# Designing an antibody Fv against PatD

The target is the heterocyst frequency control protein PatD from Neosynechococcus sphagnicola.

Target sequence: MIPRCQQHYQTLERRLATLASLPPPDGQPPRSEHHSQAWLAEIREIQQFFRDQILCLPLDTLAISPQVQSYQTEIQKQLQLLAMDATFLQAARQPATQQQRQTQFRDRLATLNRYCRAILEMLSPES

Starting Fv, with each chain numbered sequentially: VH: QVQLQESGPGLVKPSETLSLTCTVSGYSITNGGDWNWIRQPFGKGLEWMGYIDYDGNTKFNPSLKNRVTISRDTSKNQFSLKLSSVTAADTAVYYCARMRYSGYFDYWGQGTTVTVSS VL: DIQMTQSPSSLSASVGDRVTITCRASQDIIINFNWYQQKPGKAPKLLIYYASKLESGVPSRFSGSGSGTDYTFTISSLQPEDIATYFCQQRSFTTTTFGGGTKLEIK

Predicted complex (target, then binder):
Amino acid sequence: MIPRCQQHYQTLERRLATLASLPPPDGQPPRSEHHSQAWLAEIREIQQFFRDQILCLPLDTLAISPQVQSYQTEIQKQLQLLAMDATFLQAARQPATQQQRQTQFRDRLATLNRYCRAILEMLSPES
Amino acid sequence: QVQLQESGPGLVKPSETLSLTCTVSGYSITNGGDWNWIRQPFGKGLEWMGYIDYDGNTKFNPSLKNRVTISRDTSKNQFSLKLSSVTAADTAVYYCARMRYSGYFDYWGQGTTVTVSS
Amino acid sequence: DIQMTQSPSSLSASVGDRVTITCRASQDIIINFNWYQQKPGKAPKLLIYYASKLESGVPSRFSGSGSGTDYTFTISSLQPEDIATYFCQQRSFTTTTFGGGTKLEIK
Repeated sequence: MIPRCQQHYQTLERRLATLASLPPPDGQPPRSEHHSQAWLAEIREIQQFFRDQILCLPLDTLAISPQVQSYQTEIQKQLQLLAMDATFLQAARQPATQQQRQTQFRDRLATLNRYCRAILEMLSPES
Repeated sequence: QVQLQESGPGLVKPSETLSLTCTVSGYSITNGGDWNWIRQPFGKGLEWMGYIDYDGNTKFNPSLKNRVTISRDTSKNQFSLKLSSVTAADTAVYYCARMRYSGYFDYWGQGTTVTVSS
Repeated sequence: DIQMTQSPSSLSASVGDRVTITCRASQDIIINFNWYQQKPGKAPKLLIYYASKLESGVPSRFSGSGSGTDYTFTISSLQPEDIATYFCQQRSFTTTTFGGGTKLEIK
């Protein structure tokens, strides 16, 4: 069970990195529907993967299960906020607002990546 | 294996900027971890000041009211603290430390004393 | 912000005694809770992480327990080399806070 749980969080980390590497919305109207759709579609896919593949793993036998469950609740919240960040960034028209939204989106991705690394560290048998 | 070492002036005048550097050996600061500054006033407890992570993102203790800046020089494997507008209350031993992603500090520098005095 | 109240602030005990130190958080700890030993003139050293897990090389007389807002650190049989200040530390999703410390003296 732990190796499958580790694989799922590695997959989540990889998908978040792919999302971070997509051209960020620069606050201008999207150049094409593909960029906007790719972002939102990937965020939706990540949310579905987390809900359907990660949250259903049985972790109740682990000593660190309360800590992992706390991270899982927070990750679910942060993924919802990430989708909102992407929507607000697409709607932003003023340069200061565009910069603020881009920073917020990037910071949330970094936060989510840190949570994945924290869980992977806790699932390791030794430091 | 991983070693951290603080360096910088031991005496700083009031209202000036305290500046310290942590040199890391045995591990690249861009490979992982959160790279922290923690201080300890004489005879008192520890206060977390903030970190810079492996990607260059920073977080700061809100109680320091935007006086803290943390930066890094990846070519020298160093990260640095600046604390602006210092007063006698900022006199402390300053530590650099690595925090693991799950939130405990496994490696600490030896500490450097900074005195704020005219 | 999570405030940490560590008790007692100082403690004197004899070799062989059971020593208990407590920390109380102002709200539930979400991520992690740790204990450190700081000997005079030295940097802190990690003893216990995840509330109860001993760091490698730490003697088994040290233990930790607790959840939510209340955490306990215990030395089952105090040794002379245990003279130190002990700190609790919490990690939330946003900040790190240390307890005020407990200065432990022998005899």

All structures and binding outcomes here come from prediction rather than from measurement.

## The third loops and light-chain CDR2

The first step substitutes Y to E at heavy-chain position 101. This CDR3 tyrosine hydrogen bonds to target R117, rests against R117 and A118, and makes a backbone hydrogen bond to E121. With E101 in place, the binder appears to underperform the starting design. The glutamate forms a salt bridge with R117 but also sits near the acidic E121, and light-chain R91 now approaches target R114. These like charges probably outweigh the new bridge.

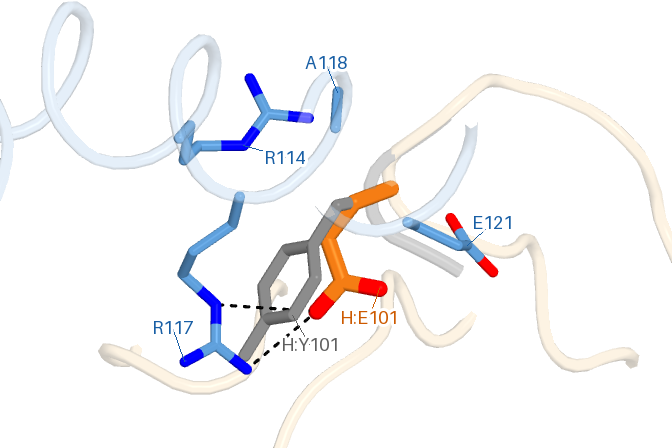
Heavy-chain Y to E at position 101, with the old side chain gray, the new one orange, and target R114, R117, A118 and E121 blue. The close-ups each come from a single predicted structure, whose polar contacts are dashed; only those that persist from model to model count as bonds in the text.

Next comes F to P at light-chain position 93, a CDR3 residue lying against target S70, Y71, E74 and Y115. The mutant should bind less avidly than the starting design. The pose shifts, leaving proline against target T111; other light-chain contacts form, but heavy-chain hydrogen bonds to target N113 and R117 disappear. The broad aromatic ring likely helps seat the whole Fv.

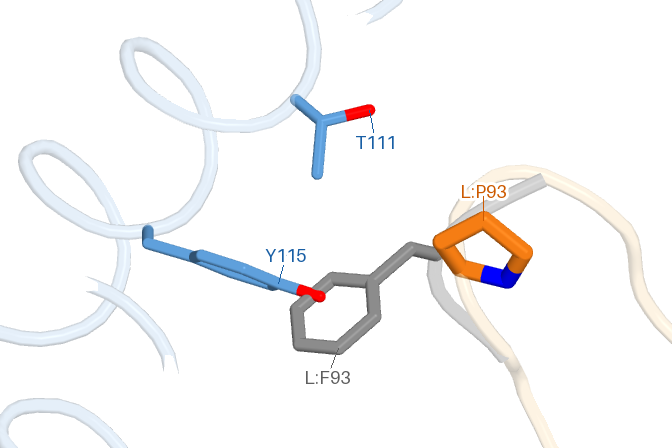
Light-chain F to P at position 93, with the old binder laid onto the new pose, near target T111 and Y115.

In light-chain CDR2, Y50 leans on target M122, and the substitution is Y to K at position 50. Next to the starting design, this variant is predicted to bind far worse. No reliable bound arrangement emerges, so its contacts cannot be read. A charged lysine is plausibly a poor replacement for a ring covering a nonpolar methionine.

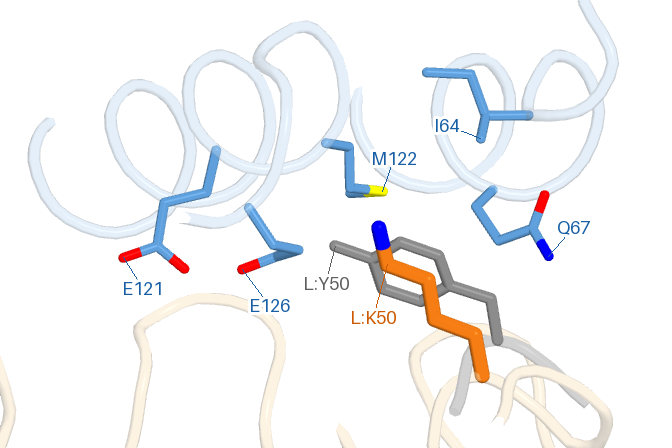
Light-chain Y to K at position 50, with target I64, Q67, E121, M122 and E126.

Heavy-chain R100, in CDR3, lies along target E121 and forms a salt bridge with it. Following R to K at position 100, the binder is expected to bind about as strongly as before. Lysine keeps the packing but loses the bridge, while heavy-chain Y101 gains packing against E121. That bridge seems dispensable, at least while the positive charge remains. The starting design is still the best so far.

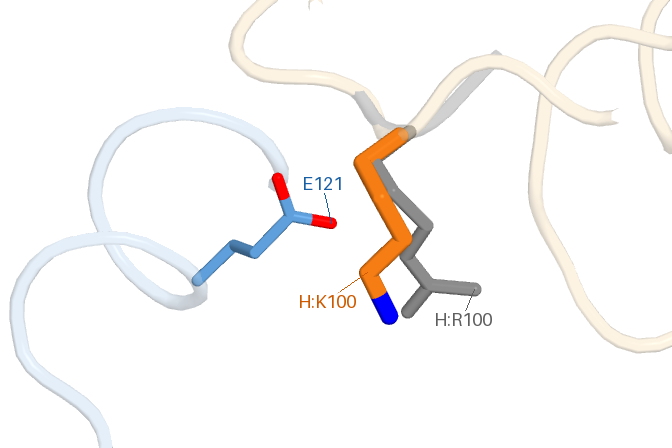
Heavy-chain R to K at position 100, beside target E121.

## The second loops and light-chain CDR3

This step substitutes N to R at heavy-chain position 57, where the CDR2 asparagine only grazes target A110. With R57 in place, the binder appears to outbind the starting design. The longer side chain settles against A110 and reaches target D107 for a salt bridge. That pairing probably explains the gain, which comes even though light-chain R91 moves near the like charge of target R114. The substitution is carried forward.

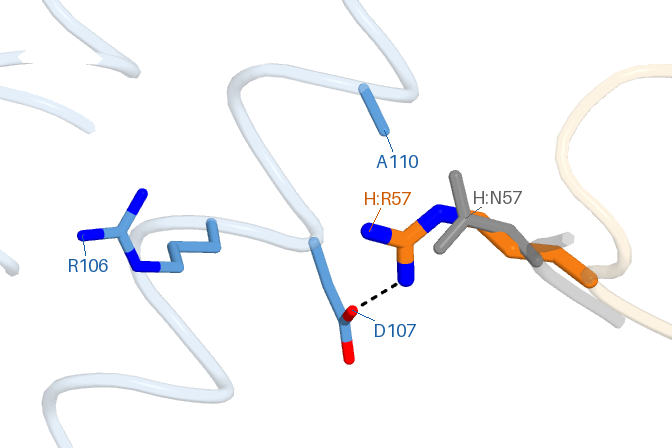
Heavy-chain N to R at position 57, with target R106, D107 and A110.

Light-chain K53, in CDR2, makes only glancing contact with target E126. The mutant with K to N at position 53 should bind less avidly than the best design so far. Asparagine finds no lasting partner on the target. So faint a contact hardly explains the loss, although the lysine may supply longer-range attraction to the glutamate.

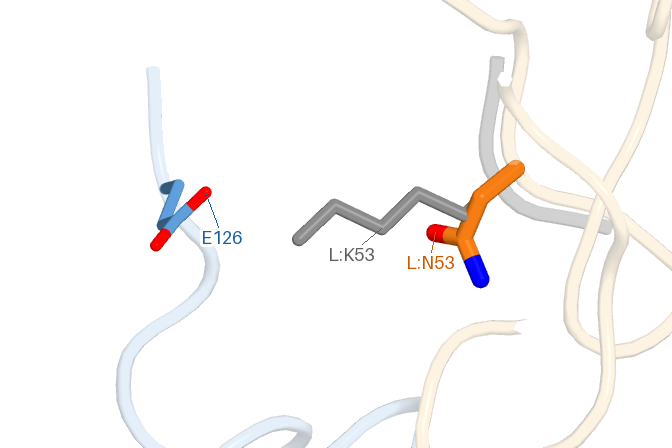
Light-chain K to N at position 53, near target E126.

Heavy-chain CDR2 offers target R114 a hydrogen bond from Y51, and the substitution is Y to N at position 51. Next to the best design so far, this variant is predicted to bind about equally well. The shorter asparagine loses steady contact with the target. Heavy-chain D34 and D53 still pair with R114, which may make the tyrosine redundant. The substitution is not kept.

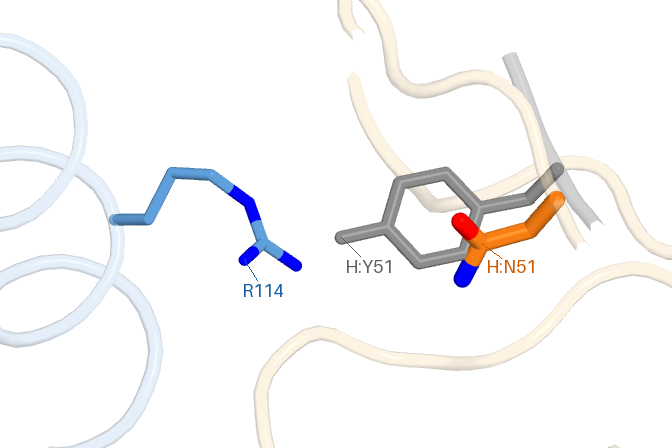
Heavy-chain Y to N at position 51, near target R114.

In light-chain CDR3, R91 sits close to target R114. Following R to H at position 91, the binder is predicted to bind more strongly. The smaller, mostly neutral histidine merely brushes target Y71, and the close approach of positive charges is gone. Relief of repulsion is therefore the likely benefit, showing that a substitution can help while adding almost no contact. The best design so far now carries heavy-chain R57 and light-chain H91.

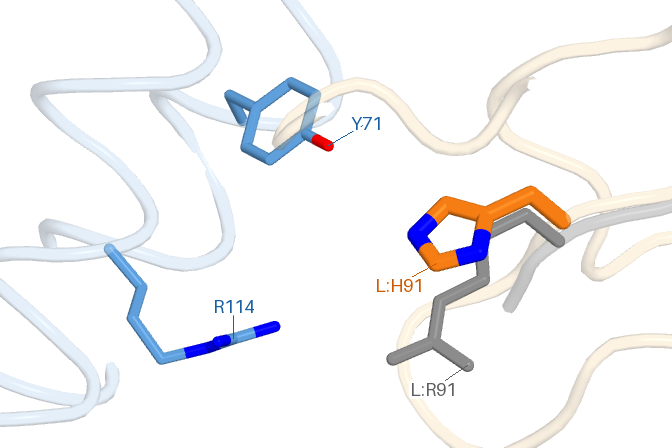
Light-chain R to H at position 91, with target Y71 and R114.

## Aromatic and acidic residues along the interface

The next step is Y to F at heavy-chain position 104, a CDR3 residue in faint contact with target E121. With F104 in place, the binder appears to roughly match the best design so far. Phenylalanine meets E121 just as lightly, suggesting that the hydroxyl contributes little. Y104 stays.

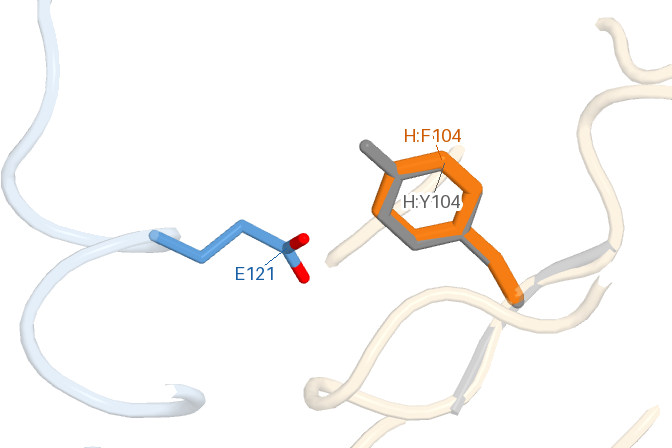
Heavy-chain Y to F at position 104, near target E121.

Heavy-chain Y54, in CDR2, hydrogen bonds to target N113 and lies against R114 and R117. The mutant with Y to N at position 54 should bind much as the best design so far does. Asparagine only skims R117, but heavy-chain Y101 and S102 gain packing against target E121 and A118, respectively, which may compensate. A residue can look well connected and still be replaceable. With no gain, Y54 is retained.

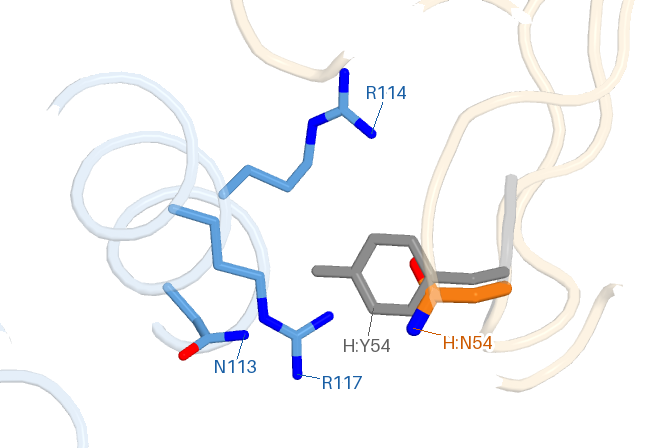
Heavy-chain Y to N at position 54, with target N113, R114 and R117.

Its neighbor D53 forms a salt bridge with target R114, and the substitution is D to S at heavy-chain position 53. Next to the best design so far, this variant is expected to bind about equally well. Serine hydrogen bonds to R114 instead. A neutral polar partner seems sufficient here, perhaps because heavy-chain D34 still supplies a negative charge. D53 remains in the design.

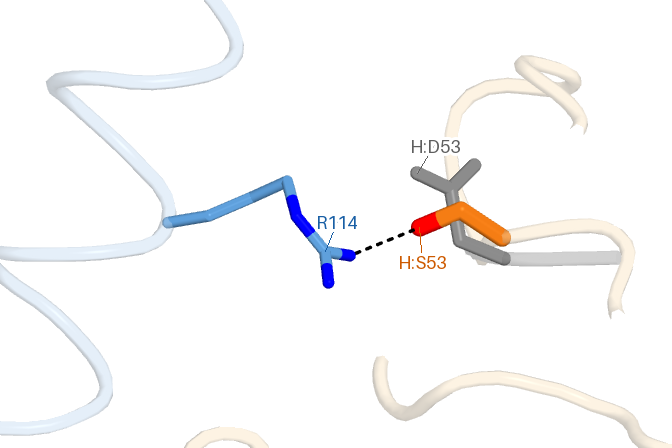
Heavy-chain D to S at position 53, beside target R114.

F to P at light-chain position 93 now returns in the current background, where the phenylalanine still spans target S70, Y71, E74 and Y115. Following this substitution, the binder is predicted to bind more weakly. Proline keeps contact only with E74. In both backgrounds it gives up the target's tyrosines, which supports the inference that this patch needs a large ring.

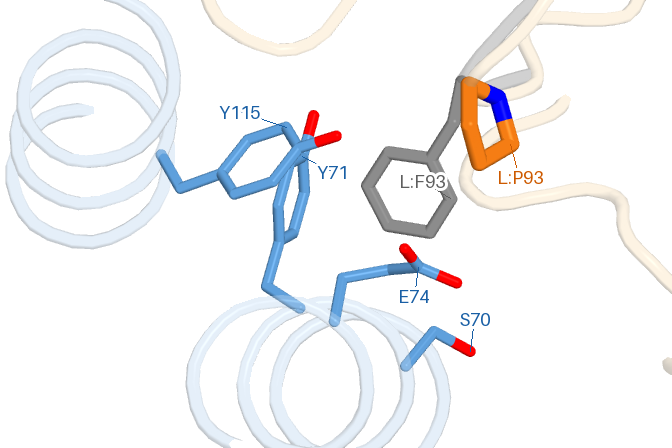
Light-chain F to P at position 93, with target S70, Y71, E74 and Y115.

## The first loops and heavy-chain CDR3

Heavy-chain D34, in CDR1, makes a salt bridge with target R114, and this step substitutes D to W at position 34. With W34 in place, the binder appears to underperform the best design so far by a wide margin. Tryptophan lies against R114 but cannot balance its charge. Heavy-chain Y51 and D53 also lose their bonds to R114, and Y54 leaves target R117, despite new contacts from heavy-chain Y101 and Y104. Lost charge and added bulk may both contribute, and this substitution cannot separate them.

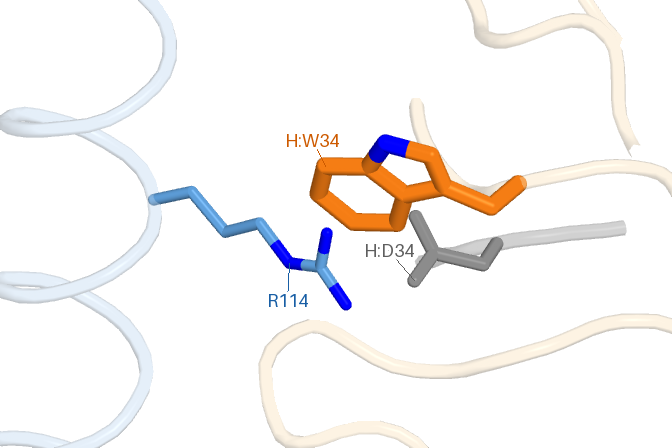
Heavy-chain D to W at position 34, beside target R114.

In heavy-chain CDR3, S102 hydrogen bonds to target E121 through both backbone and side chain, and rests against M122. The mutant with S to M at position 102 should bind far less avidly than the best design so far. Methionine spreads across target Q67, Y71, A118 and M122, but the hydrogen bonds to E121 vanish. Wider packing apparently cannot replace a small hydroxyl group well placed against a carboxylate.

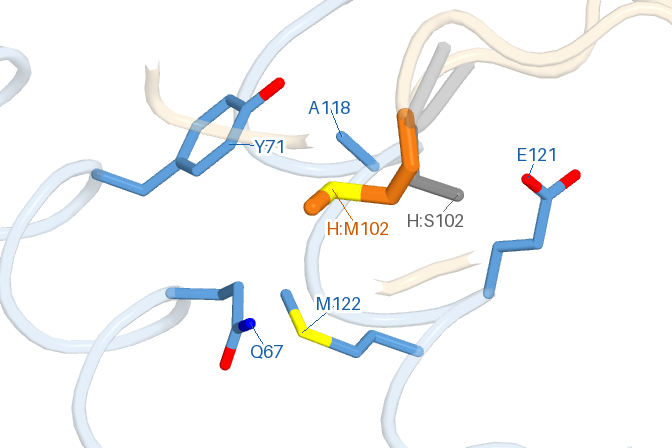
Heavy-chain S to M at position 102, with target Q67, Y71, A118, E121 and M122.

Light-chain N32, in CDR1, lightly meets target Q67, Y71 and M122, and the substitution is N to D at position 32. Next to the best design so far, this variant is predicted to bind worse. Aspartate makes the same faint contacts, and a few others appear elsewhere, so the contacts do not explain the result. One possibility is the cost of placing an unpaired charge against a neutral surface.

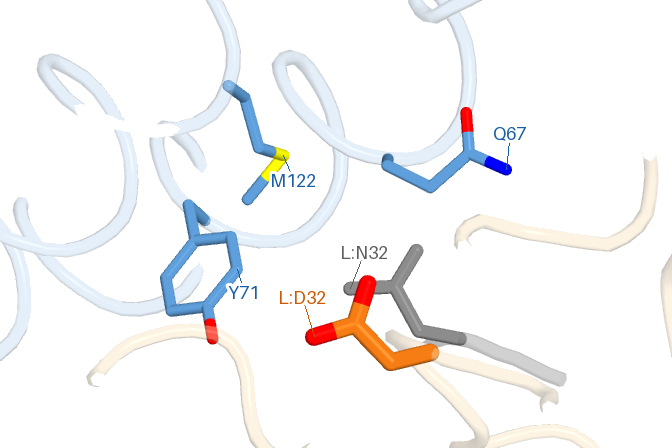
Light-chain N to D at position 32, with target Q67, Y71 and M122.

Heavy-chain G32, in CDR1, just grazes target R117. Following G to R at position 32, the binder is expected to bind more weakly. Arginine reaches target E13 for a salt bridge, but also lies against the positively charged R117. That repulsion, or the loss of glycine's backbone freedom, may outweigh the bridge and the hydrogen bonds gained elsewhere.

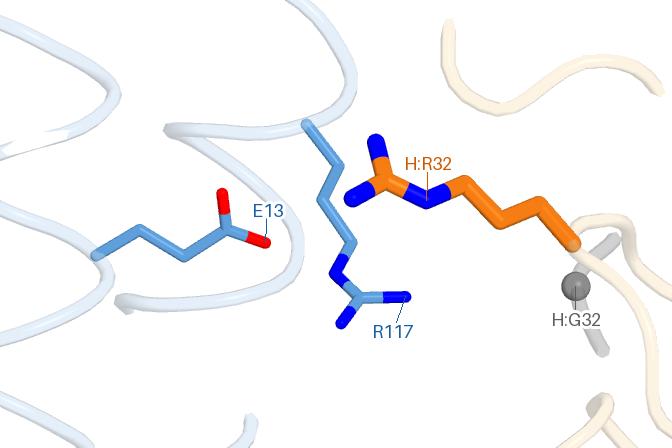
Heavy-chain G to R at position 32, with target E13 and R117.

Another step substitutes Y to H at heavy-chain position 101, where tyrosine still hydrogen bonds to target R117, covers R117 and A118, and binds E121 through its backbone. With H101 in place, the binder appears to roughly match the best design so far, and Y101 stays. Histidine keeps the packing and backbone bond and also lies against E121, while heavy-chain Y54 takes over hydrogen bonding to R117. Together with the glutamate result, this suggests that a neutral ring suits a position between opposite charges.

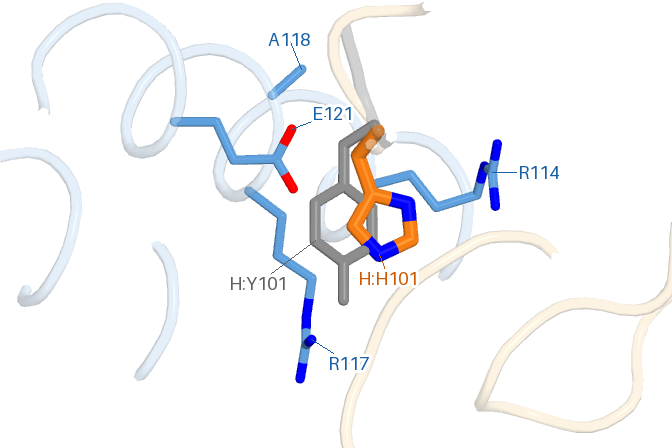
Heavy-chain Y to H at position 101, with target R114, R117, A118 and E121.

## The whole interface

The best design overall carries N to R at heavy-chain position 57 and R to H at light-chain position 91. It is predicted to bind better than the start, with a confidently modelled interface.

Final Fv: VH: QVQLQESGPGLVKPSETLSLTCTVSGYSITNGGDWNWIRQPFGKGLEWMGYIDYDGRTKFNPSLKNRVTISRDTSKNQFSLKLSSVTAADTAVYYCARMRYSGYFDYWGQGTTVTVSS VL: DIQMTQSPSSLSASVGDRVTITCRASQDIIINFNWYQQKPGKAPKLLIYYASKLESGVPSRFSGSGSGTDYTFTISSLQPEDIATYFCQQHSFTTTTFGGGTKLEIK

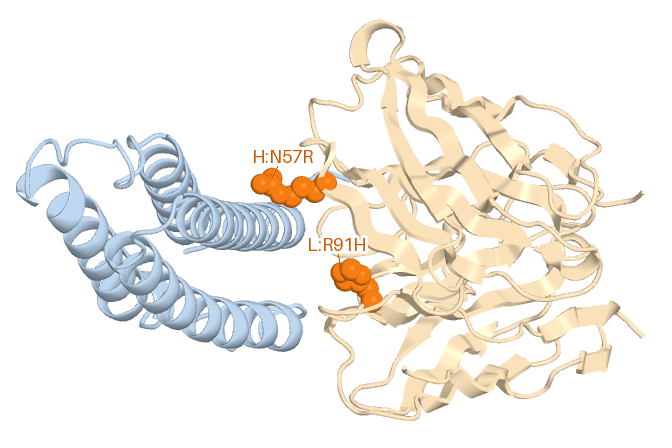
The final complex, with the target pale blue, the binder pale orange, and side chains that differ from the start as orange spheres.

The predictions favor a binder anchored by polar contacts to target R114 and E121. Heavy-chain D34 supplies a compact acid for R114, and heavy-chain S102 a small hydrogen-bonding side chain for E121; bulky nonpolar replacements at either are very costly in the models. Aromatic residues suit the less polar surfaces, with light-chain Y50 over target I64 and M122, and light-chain F93 over target Y71 and Y115. Heavy-chain position 101 accepts tyrosine or histidine.

At the margins, the predictions favor arginine at heavy-chain position 57 for target D107, histidine over arginine at light-chain position 91, and keeping light-chain K53. Heavy-chain positions 51, 53, 54, 100 and 104 each tolerate the substitution tried, though only one at a time has been tested.

The predictions disfavor positive charge beside target R114 or R117, negative charge beside target E121, lysine at light-chain position 50, aspartate at light-chain position 32 and proline at light-chain position 93. On this surface of mixed charges, a new salt bridge seems to pay only when the side chain making it avoids a like charge next door.